The target, a DUF2505 domain-containing protein from Pseudonocardia: MARQIYHRSTSTFPADKVYSVLIDQDQLKARLHELGGPGAALLHYSVDGDGVRYRLQHGIDTGKLPSPVQGLAPTGLRIERTESLRPDGPGRYTGTVDVEIVGAPASMTGLLRLTDIAEGSEFVIDGTVTVKVPLIGGKMEGVVAASVQELLDAETEFTHEWLARTSP

The starting binder, a nanobody numbered sequentially along its chain: QVKLQESGGGLVQPGESLTLSCAVSVRDFSKYGLGWYRQAPGKQREMVASIHSEDDIYYLDSVKGRFTVSRDNTKNTVKLQMNSLKPEDTAIYYCNAILDDDDDISFYWGQGTQVTVSS

Modelled complex:
Amino acid sequence: MARQIYHRSTSTFPADKVYSVLIDQDQLKARLHELGGPGAALLHYSVDGDGVRYRLQHGIDTGKLPSPVQGLAPTGLRIERTESLRPDGPGRYTGTVDVEIVGAPASMTGLLRLTDIAEGSEFVIDGTVTVKVPLIGGKMEGVVAASVQELLDAETEFTHEWLARTSP
Amino acid sequence: QVKLQESGGGLVQPGESLTLSCAVSVRDFSKYGLGWYRQAPGKQREMVASIHSEDDIYYLDSVKGRFTVSRDNTKNTVKLQMNSLKPEDTAIYYCNAILDDDDDISFYWGQGTQVTVSS
């Protein structure tokens, strides 16, 4: 059974400003350097209509994986993440995220929403983790989902620090 | 003590077939998930096929339709039938067994068998 991911964060900056930071290639590269692990890279970045689409590579050494999954990734993991974001009305941006683990039957899909609120803006990720390893996929979905929440927390903090530094 | 012994690797021409077999020394073989992984030089090890039951099977997209995993619970074996082999299938193939205990997941690996598809 697939596992739900829901992640909500807020910023004191308006959605337009947060959007400009989220899609900034220098921000993406710096975030990958800090949080992306071995072989982290911005693989692709393009304008897609009135929005953007980009593809990121993350890496994880085996010893840094949660204990229950280490046995299935003796040479580490390579992760490819594709995101898109586009304007969707005043102070509103929407998009998607798709994550694949190279060589393993694990994925995440989700919807992105960035919106003005009274005190700034909010960013929501609403998605699903699926692990299709026979016998143990359901147990592994829970472990992966917890790791995704931790990464999203770290990325949110990174984005907030970037906003503070670049938008005094 | 869990022991896995692979056989059936070798050198073949593109388009040919091979059958890999793995003998698994365990009690309660039917409780294990079984599968095949492969690793080419300089690449990450990847899951090629895995089976728990006839309704619980995984195949890597690049091998779907060419490879078939099966298990024989009376002989405690798992097999990988590899048809229409391509040079990109060249790798060391590893047999794998998985047991899900209430508190932990145990993973067992064979020593690997070389499959080489000449170009």

The site is largely hydrophobic. The nanobody's CDR2 meets a target loop bearing Pro134 and Leu135, while CDR3 lies against helical Gly71, Leu72, Ile136 and Lys139. Its framework reaches the target's Pro74 to Gly76, Gly103 and Pro105. All structures and binding changes here come from computer prediction, not laboratory measurement.

## Mutant 1

Binder Asp56 hydrogen-bonds to the target's Leu135 backbone, Tyr58 rests on its Pro105 and Pro134, and Phe107 covers its Gly71, Leu72 and Ile136. Do D56N, Y58T and F107E together help, hurt or make no difference?

They hurt predicted binding badly. No reliable pose emerges, so new contacts are unknown. Removing two rings and putting a charge against a hydrophobic patch are plausible causes.

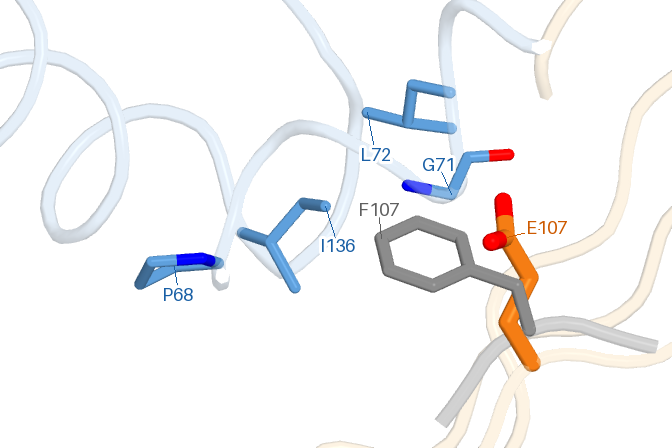
F107E, with the mutant overlaid on the earlier pose, near target Gly71, Leu72 and Ile136 (old side chain gray, new orange, target blue). In every panel, a dashed line is a polar contact in that particular model; only those that persist from model to model count as bonds in the text.

## Mutant 2

Binder Ile57 grazes target Pro134, Ile105 lies against target Ile136 and Lys139, and Phe107 covers the Leu72 patch. Which way does binding move with I57Q, I105Y and F107L?

Sharply downward, in the prediction. Gln57 still only grazes the target. Tyr105 shifts to target Pro68 and Met140, hydrogen-bonding to the Pro68 backbone. Both it and Leu107 let go of target Ile136, which may explain the drop.

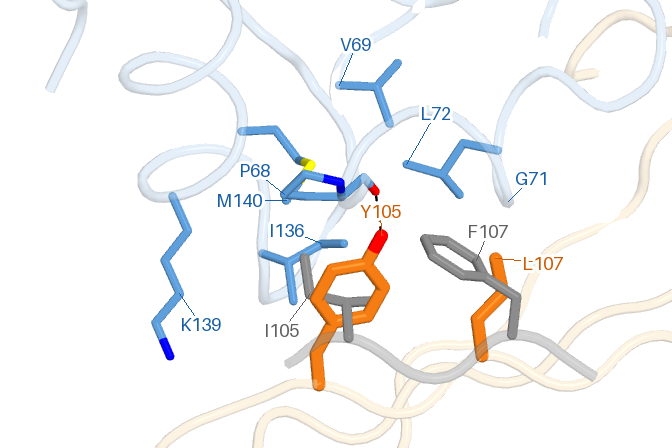
I105Y and F107L near target Pro68, Leu72, Ile136 and Met140.

## Mutant 3

Binder Tyr58 sits on two target prolines, Asp104 brushes target Lys139, and Ile105 touches that lysine and Ile136. Would a mutant with Y58T, D104S and I105V bind more weakly than the working design, or more strongly?

Much more weakly, the model suggests. Thr58 hardly reaches the target, Ser104 makes no lasting contact, and Val105 keeps only Ile136. Binder Asp56 also loses its hydrogen bond. The smaller side chains probably cover too little surface.

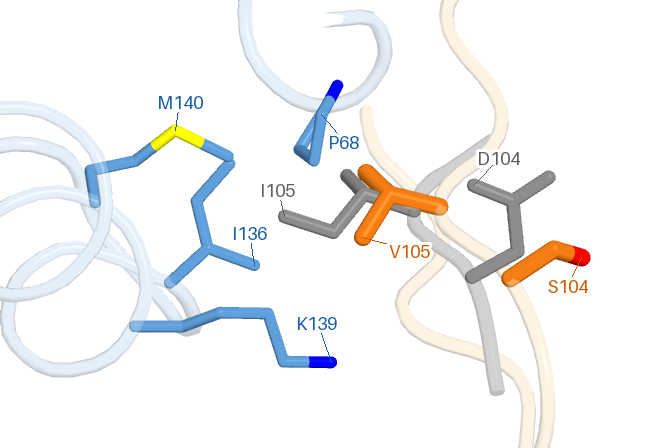
I105V and D104S near target Ile136 and Lys139.

## Mutant 4

Binder Gly33 and Asp103 skim target Leu135 and Lys139, respectively. Asp100 touches target Leu135 and Ile136 and forms a salt bridge with Lys139. If we make G33N, D100N and D103N, do we lose affinity?

Yes, predicted affinity falls. Asn33 gains a hydrogen bond to the target's Pro134 backbone, and Asn103 still skims Lys139. But Asn100 trades the salt bridge for a hydrogen bond, and binder Phe107 slips off Leu72 and Ile136. Either loss could outweigh the gain.

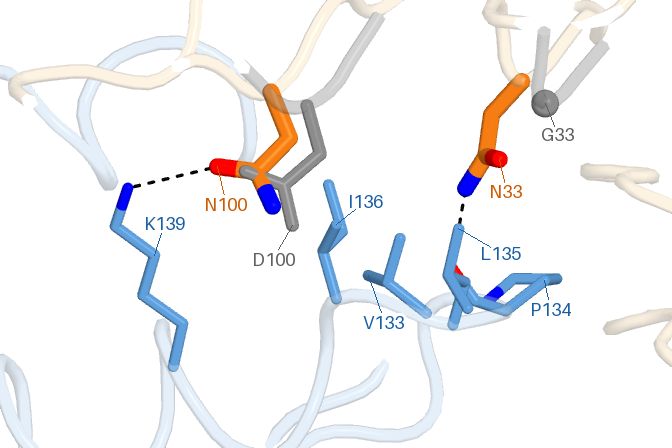
D100N and G33N near target Pro134, Leu135 and Lys139.

## Mutant 5

Binder Ser50 touches target Pro134, Asp101 has no stable contact, and Phe107 rests on the Leu72 patch. Are S50Y, D101E and F107E helpful, harmful or neutral?

Very harmful, by prediction, and again no dependable pose appears. Both mutants carrying Glu107 behave this way, suggesting that the patch rejects charge, though bulky Tyr50 may contribute.

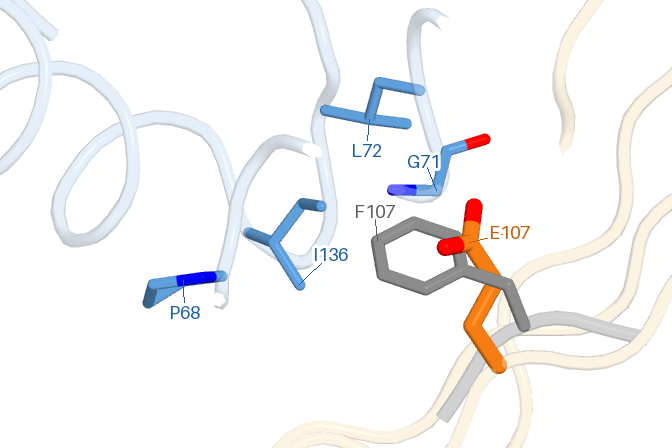
F107E near target Gly71, Leu72 and Ile136.

## Mutant 6

Binder Asp101 sits clear of the target, while Ile105 meets its Ile136 and Lys139. In which direction do D101E and I105F move binding?

Upward, according to the model, and this becomes the working design. Glu101 stays clear, while Phe105 keeps both of isoleucine's partners and adds target Pro68 and Met140. The broad nonpolar ring is the likelier cause, since it spans two helical segments.

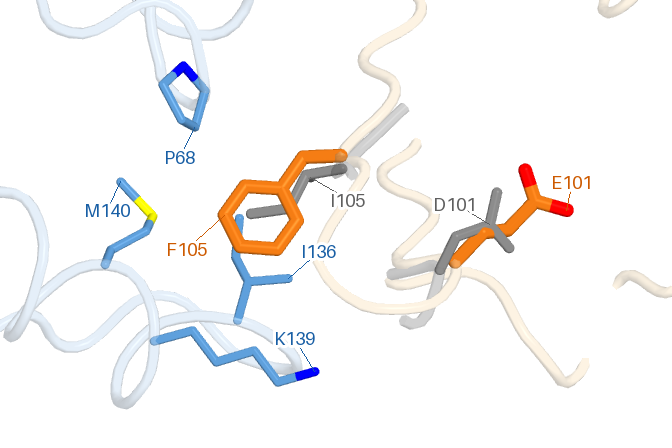
I105F and D101E near target Pro68, Ile136, Lys139 and Met140.

## Mutant 7

Binder Tyr58 covers target Pro105 and Pro134, Asn96 grazes target Leu72, and Asp103 now forms a salt bridge with target Lys139. Do Y58E, N96M and D103Y give a weaker or a stronger binder?

A far weaker one is predicted. Met96 reaches target Val133 and Pro134, but Glu58 has no lasting contact, Tyr103 touches Lys139 without the charge pairing, and Asp56 leaves the loop. Glutamate is probably a poor substitute for a ring lying on prolines.

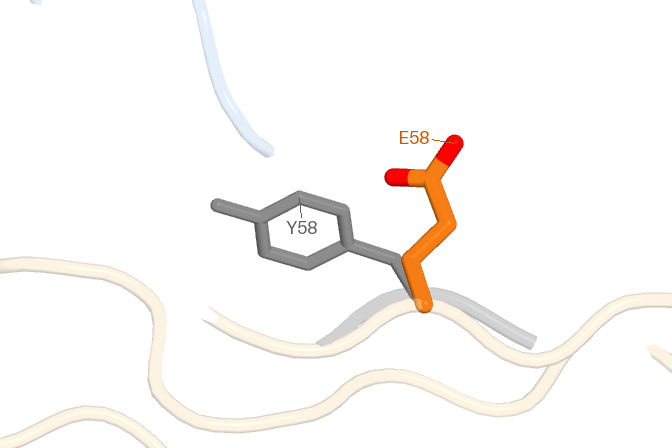
Y58E, with the earlier binder overlaid on the new pose and no target residue close enough to draw.

## Mutant 8

Binder Ser50 and His52 both touch target Pro134, His52 also meets Leu135, and Asp103 pairs with Lys139. Do S50Y, H52A and D103Y cost affinity?

Yes, computed affinity drops. All three positions keep their target neighbors, though the salt bridge at 103 goes. The contacts explain little; tyrosine may crowd the loop, or alanine may cover it too thinly.

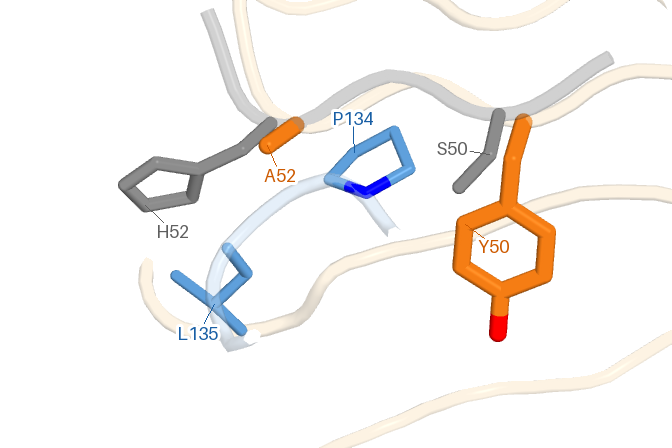
H52A and S50Y near target Pro134 and Leu135.

## Mutant 9

Binder His52 lies on target Pro134 and Leu135, Asp104 makes no lasting contact, and Phe107 covers target Gly71, Leu72 and Ile136. Do H52F, D104N and F107V help, hurt or change nothing?

They help predicted binding, and all three are carried forward. Phe52 offers the same loop residues a less polar ring, Asn104 brushes target Ser67 and Pro68, and Val107 keeps Gly71 and Leu72. The backbones of binder Glu101 and Asp102 now hydrogen-bond to Lys139, while Asp103's salt bridge proves dispensable. A smaller residue at 107 may let CDR3 settle beside Phe105, but no replacement is tested alone.

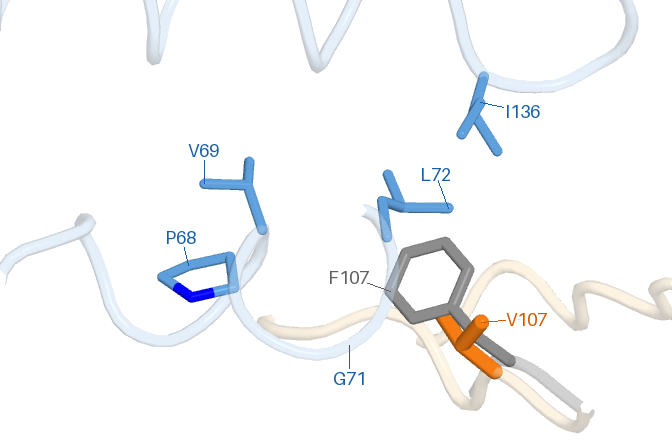
F107V near target Gly71, Leu72 and Ile136.

## Mutant 10

Binder Phe52 rests on target Pro134 and Leu135, Asp100 touches Leu135 and Ile136 while pairing with Lys139, and Val107 meets Gly71 and Leu72. Where do F52E, D100E and V107F take binding?

Steeply downward, by prediction. Glu52 hydrogen-bonds to the Leu135 backbone but leaves Pro134. Glu100 keeps the salt bridge but loses Leu135, and Phe107 adds target Ile136 and Met140. Placing a charge against the hydrophobic loop may cost more than the new contacts repay.

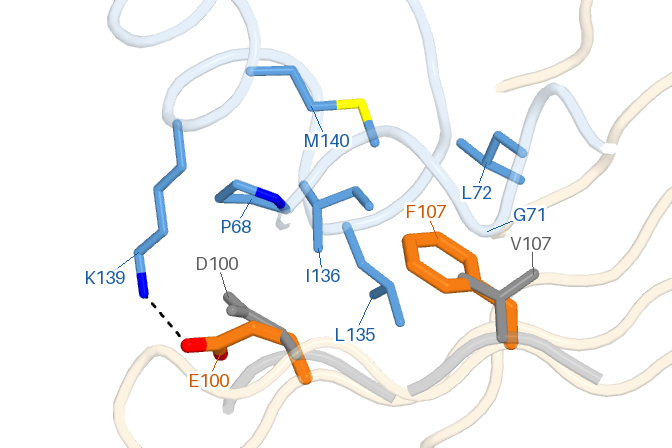
V107F and D100E near target Leu72, Ile136, Lys139 and Met140.

## Mutant 11

Binder Ser50, Phe52 and Tyr58 all touch target Pro134, with Phe52 also on Leu135 and Tyr58 on Pro105. Would S50N, F52M and Y58E weaken or strengthen binding?

They are expected to weaken it greatly. Asn50 and Met52 keep their partners, but Glu58 abandons both prolines for target Lys132. As in the other mutants lacking Tyr58, lost proline coverage is a likely cause.

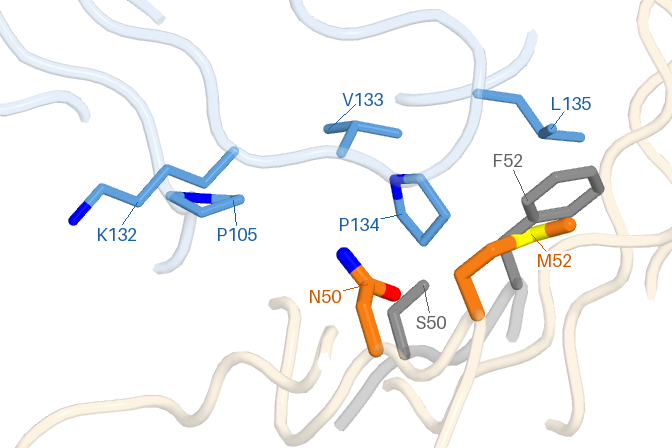
F52M and S50N near target Pro134 and Leu135.

## Mutant 12

Binder Tyr32 skims target Leu135, Asp100 pairs with target Lys139, and Phe105 spans target Pro68, Ile136, Lys139 and Met140. If we make Y32L, D100E and F105Y, is affinity lost?

Yes, a great deal in the model. Leu32 still only skims the target, and Glu100 again keeps its salt bridge but loses Leu135. Tyr105 hydrogen-bonds to the Pro68 backbone and leaves Lys139, as in mutant 2. Its hydroxyl may pull the ring out of place, though the longer acid at 100 is also suspect.

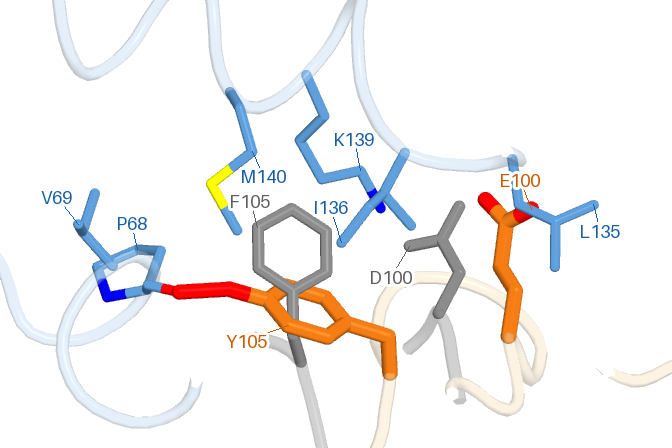
F105Y and D100E near target Pro68, Ile136, Lys139 and Met140.

## Mutant 13

Binder Ser50 touches target Pro134, and Phe52 covers both Pro134 and Leu135. Is the pair S50T and F52Y a help, a hindrance or neutral?

A large hindrance to predicted binding. Thr50 stays on Pro134, but Tyr52 and Tyr58 lose it, and Asp56 loses its hydrogen bond to Leu135. The fit here seems tight enough that an added methyl and hydroxyl disturb neighboring residues.

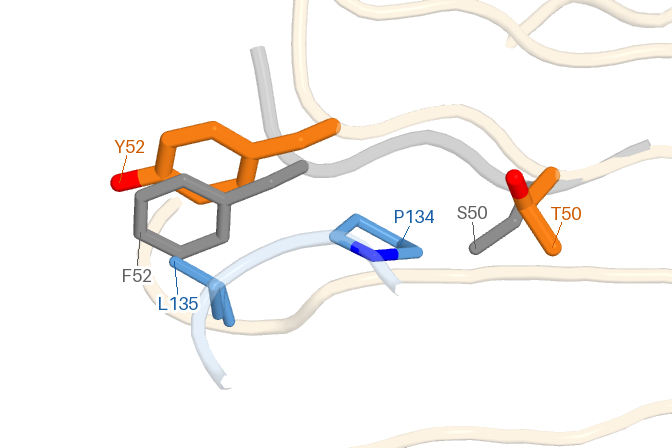
F52Y and S50T near target Pro134 and Leu135.

## Mutant 14

Binder Gly33 lies just within reach of target Leu135, Leu34 has no stable contact, and Ile98 touches target Leu72 and Ile136. Which way does binding go with G33L, L34M and I98V?

Upward, the model predicts, and this mutant becomes the working design. Leu33 nestles against target Pro134 and Ile136, Met34 stays off the interface, and Val98 only brushes its old partners. Leucine probably fills a hydrophobic gap, perhaps with room made by the smaller valine.

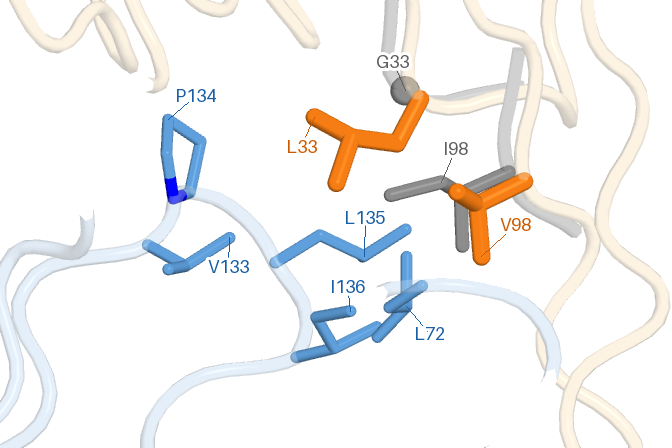
G33L and I98V near target Leu72, Pro134 and Ile136.

## Mutant 15

Binder Val98 brushes target Leu72 and Ile136, Phe105 now spans target Val69, Ile136, Lys139 and Met140, and Val107 meets Gly71 and Leu72. Would V98I, F105I and V107F make binding weaker or stronger?

Much weaker, in the prediction. Ile98 touches Ile136 and Phe107 adds target Pro68, but Ile105 only grazes Pro68 and Met140. Binder Glu101 also loses its backbone bond to Lys139. A ring at 107 apparently cannot stand in for one at 105.

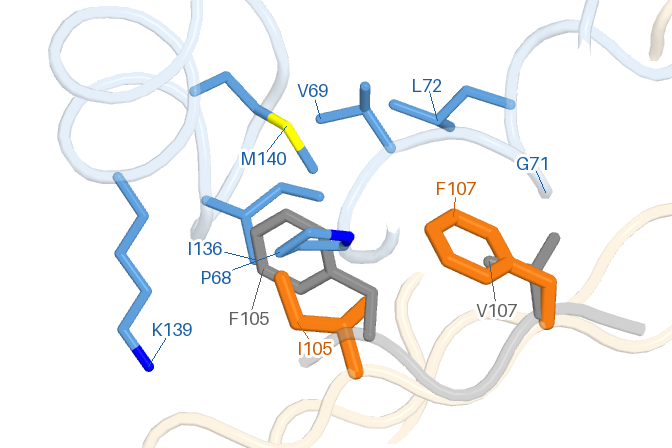
F105I and V107F near target Val69, Leu72, Ile136 and Met140.

## What the target asks of a binder

The best design is mutant 14, which carries G33L, L34M, H52F, I98V, D101E, D104N, I105F and F107V. It has a confidently modelled interface and far better predicted binding than the start.

Its sequence: QVKLQESGGGLVQPGESLTLSCAVSVRDFSKYLMGWYRQAPGKQREMVASIFSEDDIYYLDSVKGRFTVSRDNTKNTVKLQMNSLKPEDTAIYYCNAVLDEDDNFSVYWGQGTQVTVSS

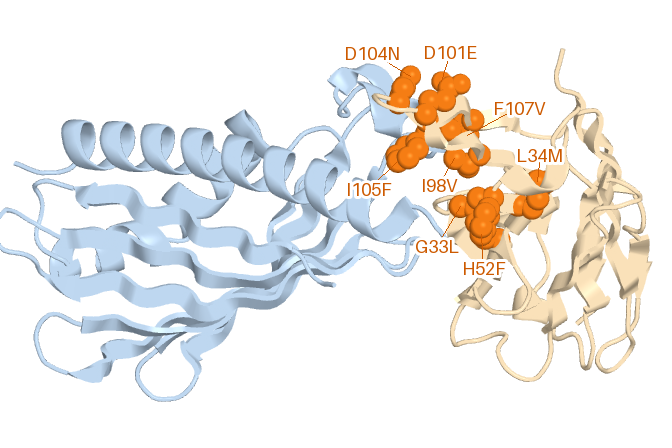
The final complex, with the target pale blue, the binder pale orange and side chains that differ from the start as orange spheres.

Because replacements came in groups, preferences at single positions remain inferences. Around the target's Pro134 and Leu135, the predictions favor nonpolar Leu33 and Phe52, small Ser50, Asp56 bonded to the backbone, and the Tyr58 ring, which also covers target Pro105.

On the target's helices, they favor Phe105 across Ile136, Lys139 and Met140, compact Val107 on Gly71 and Leu72, and the short acid Asp100 paired with Lys139. Framework Gln44, Met47 and Trp109, never varied, add hydrogen bonds to the target backbone.

The predictions argue against glutamate at binder positions 52, 58, 100 and 107, tyrosine in place of either favored phenylalanine, smaller residues at 58 or 105, and anything larger than serine at 50. Close nonpolar coverage appears to serve this target better than an extra side-chain hydrogen bond gained at its expense.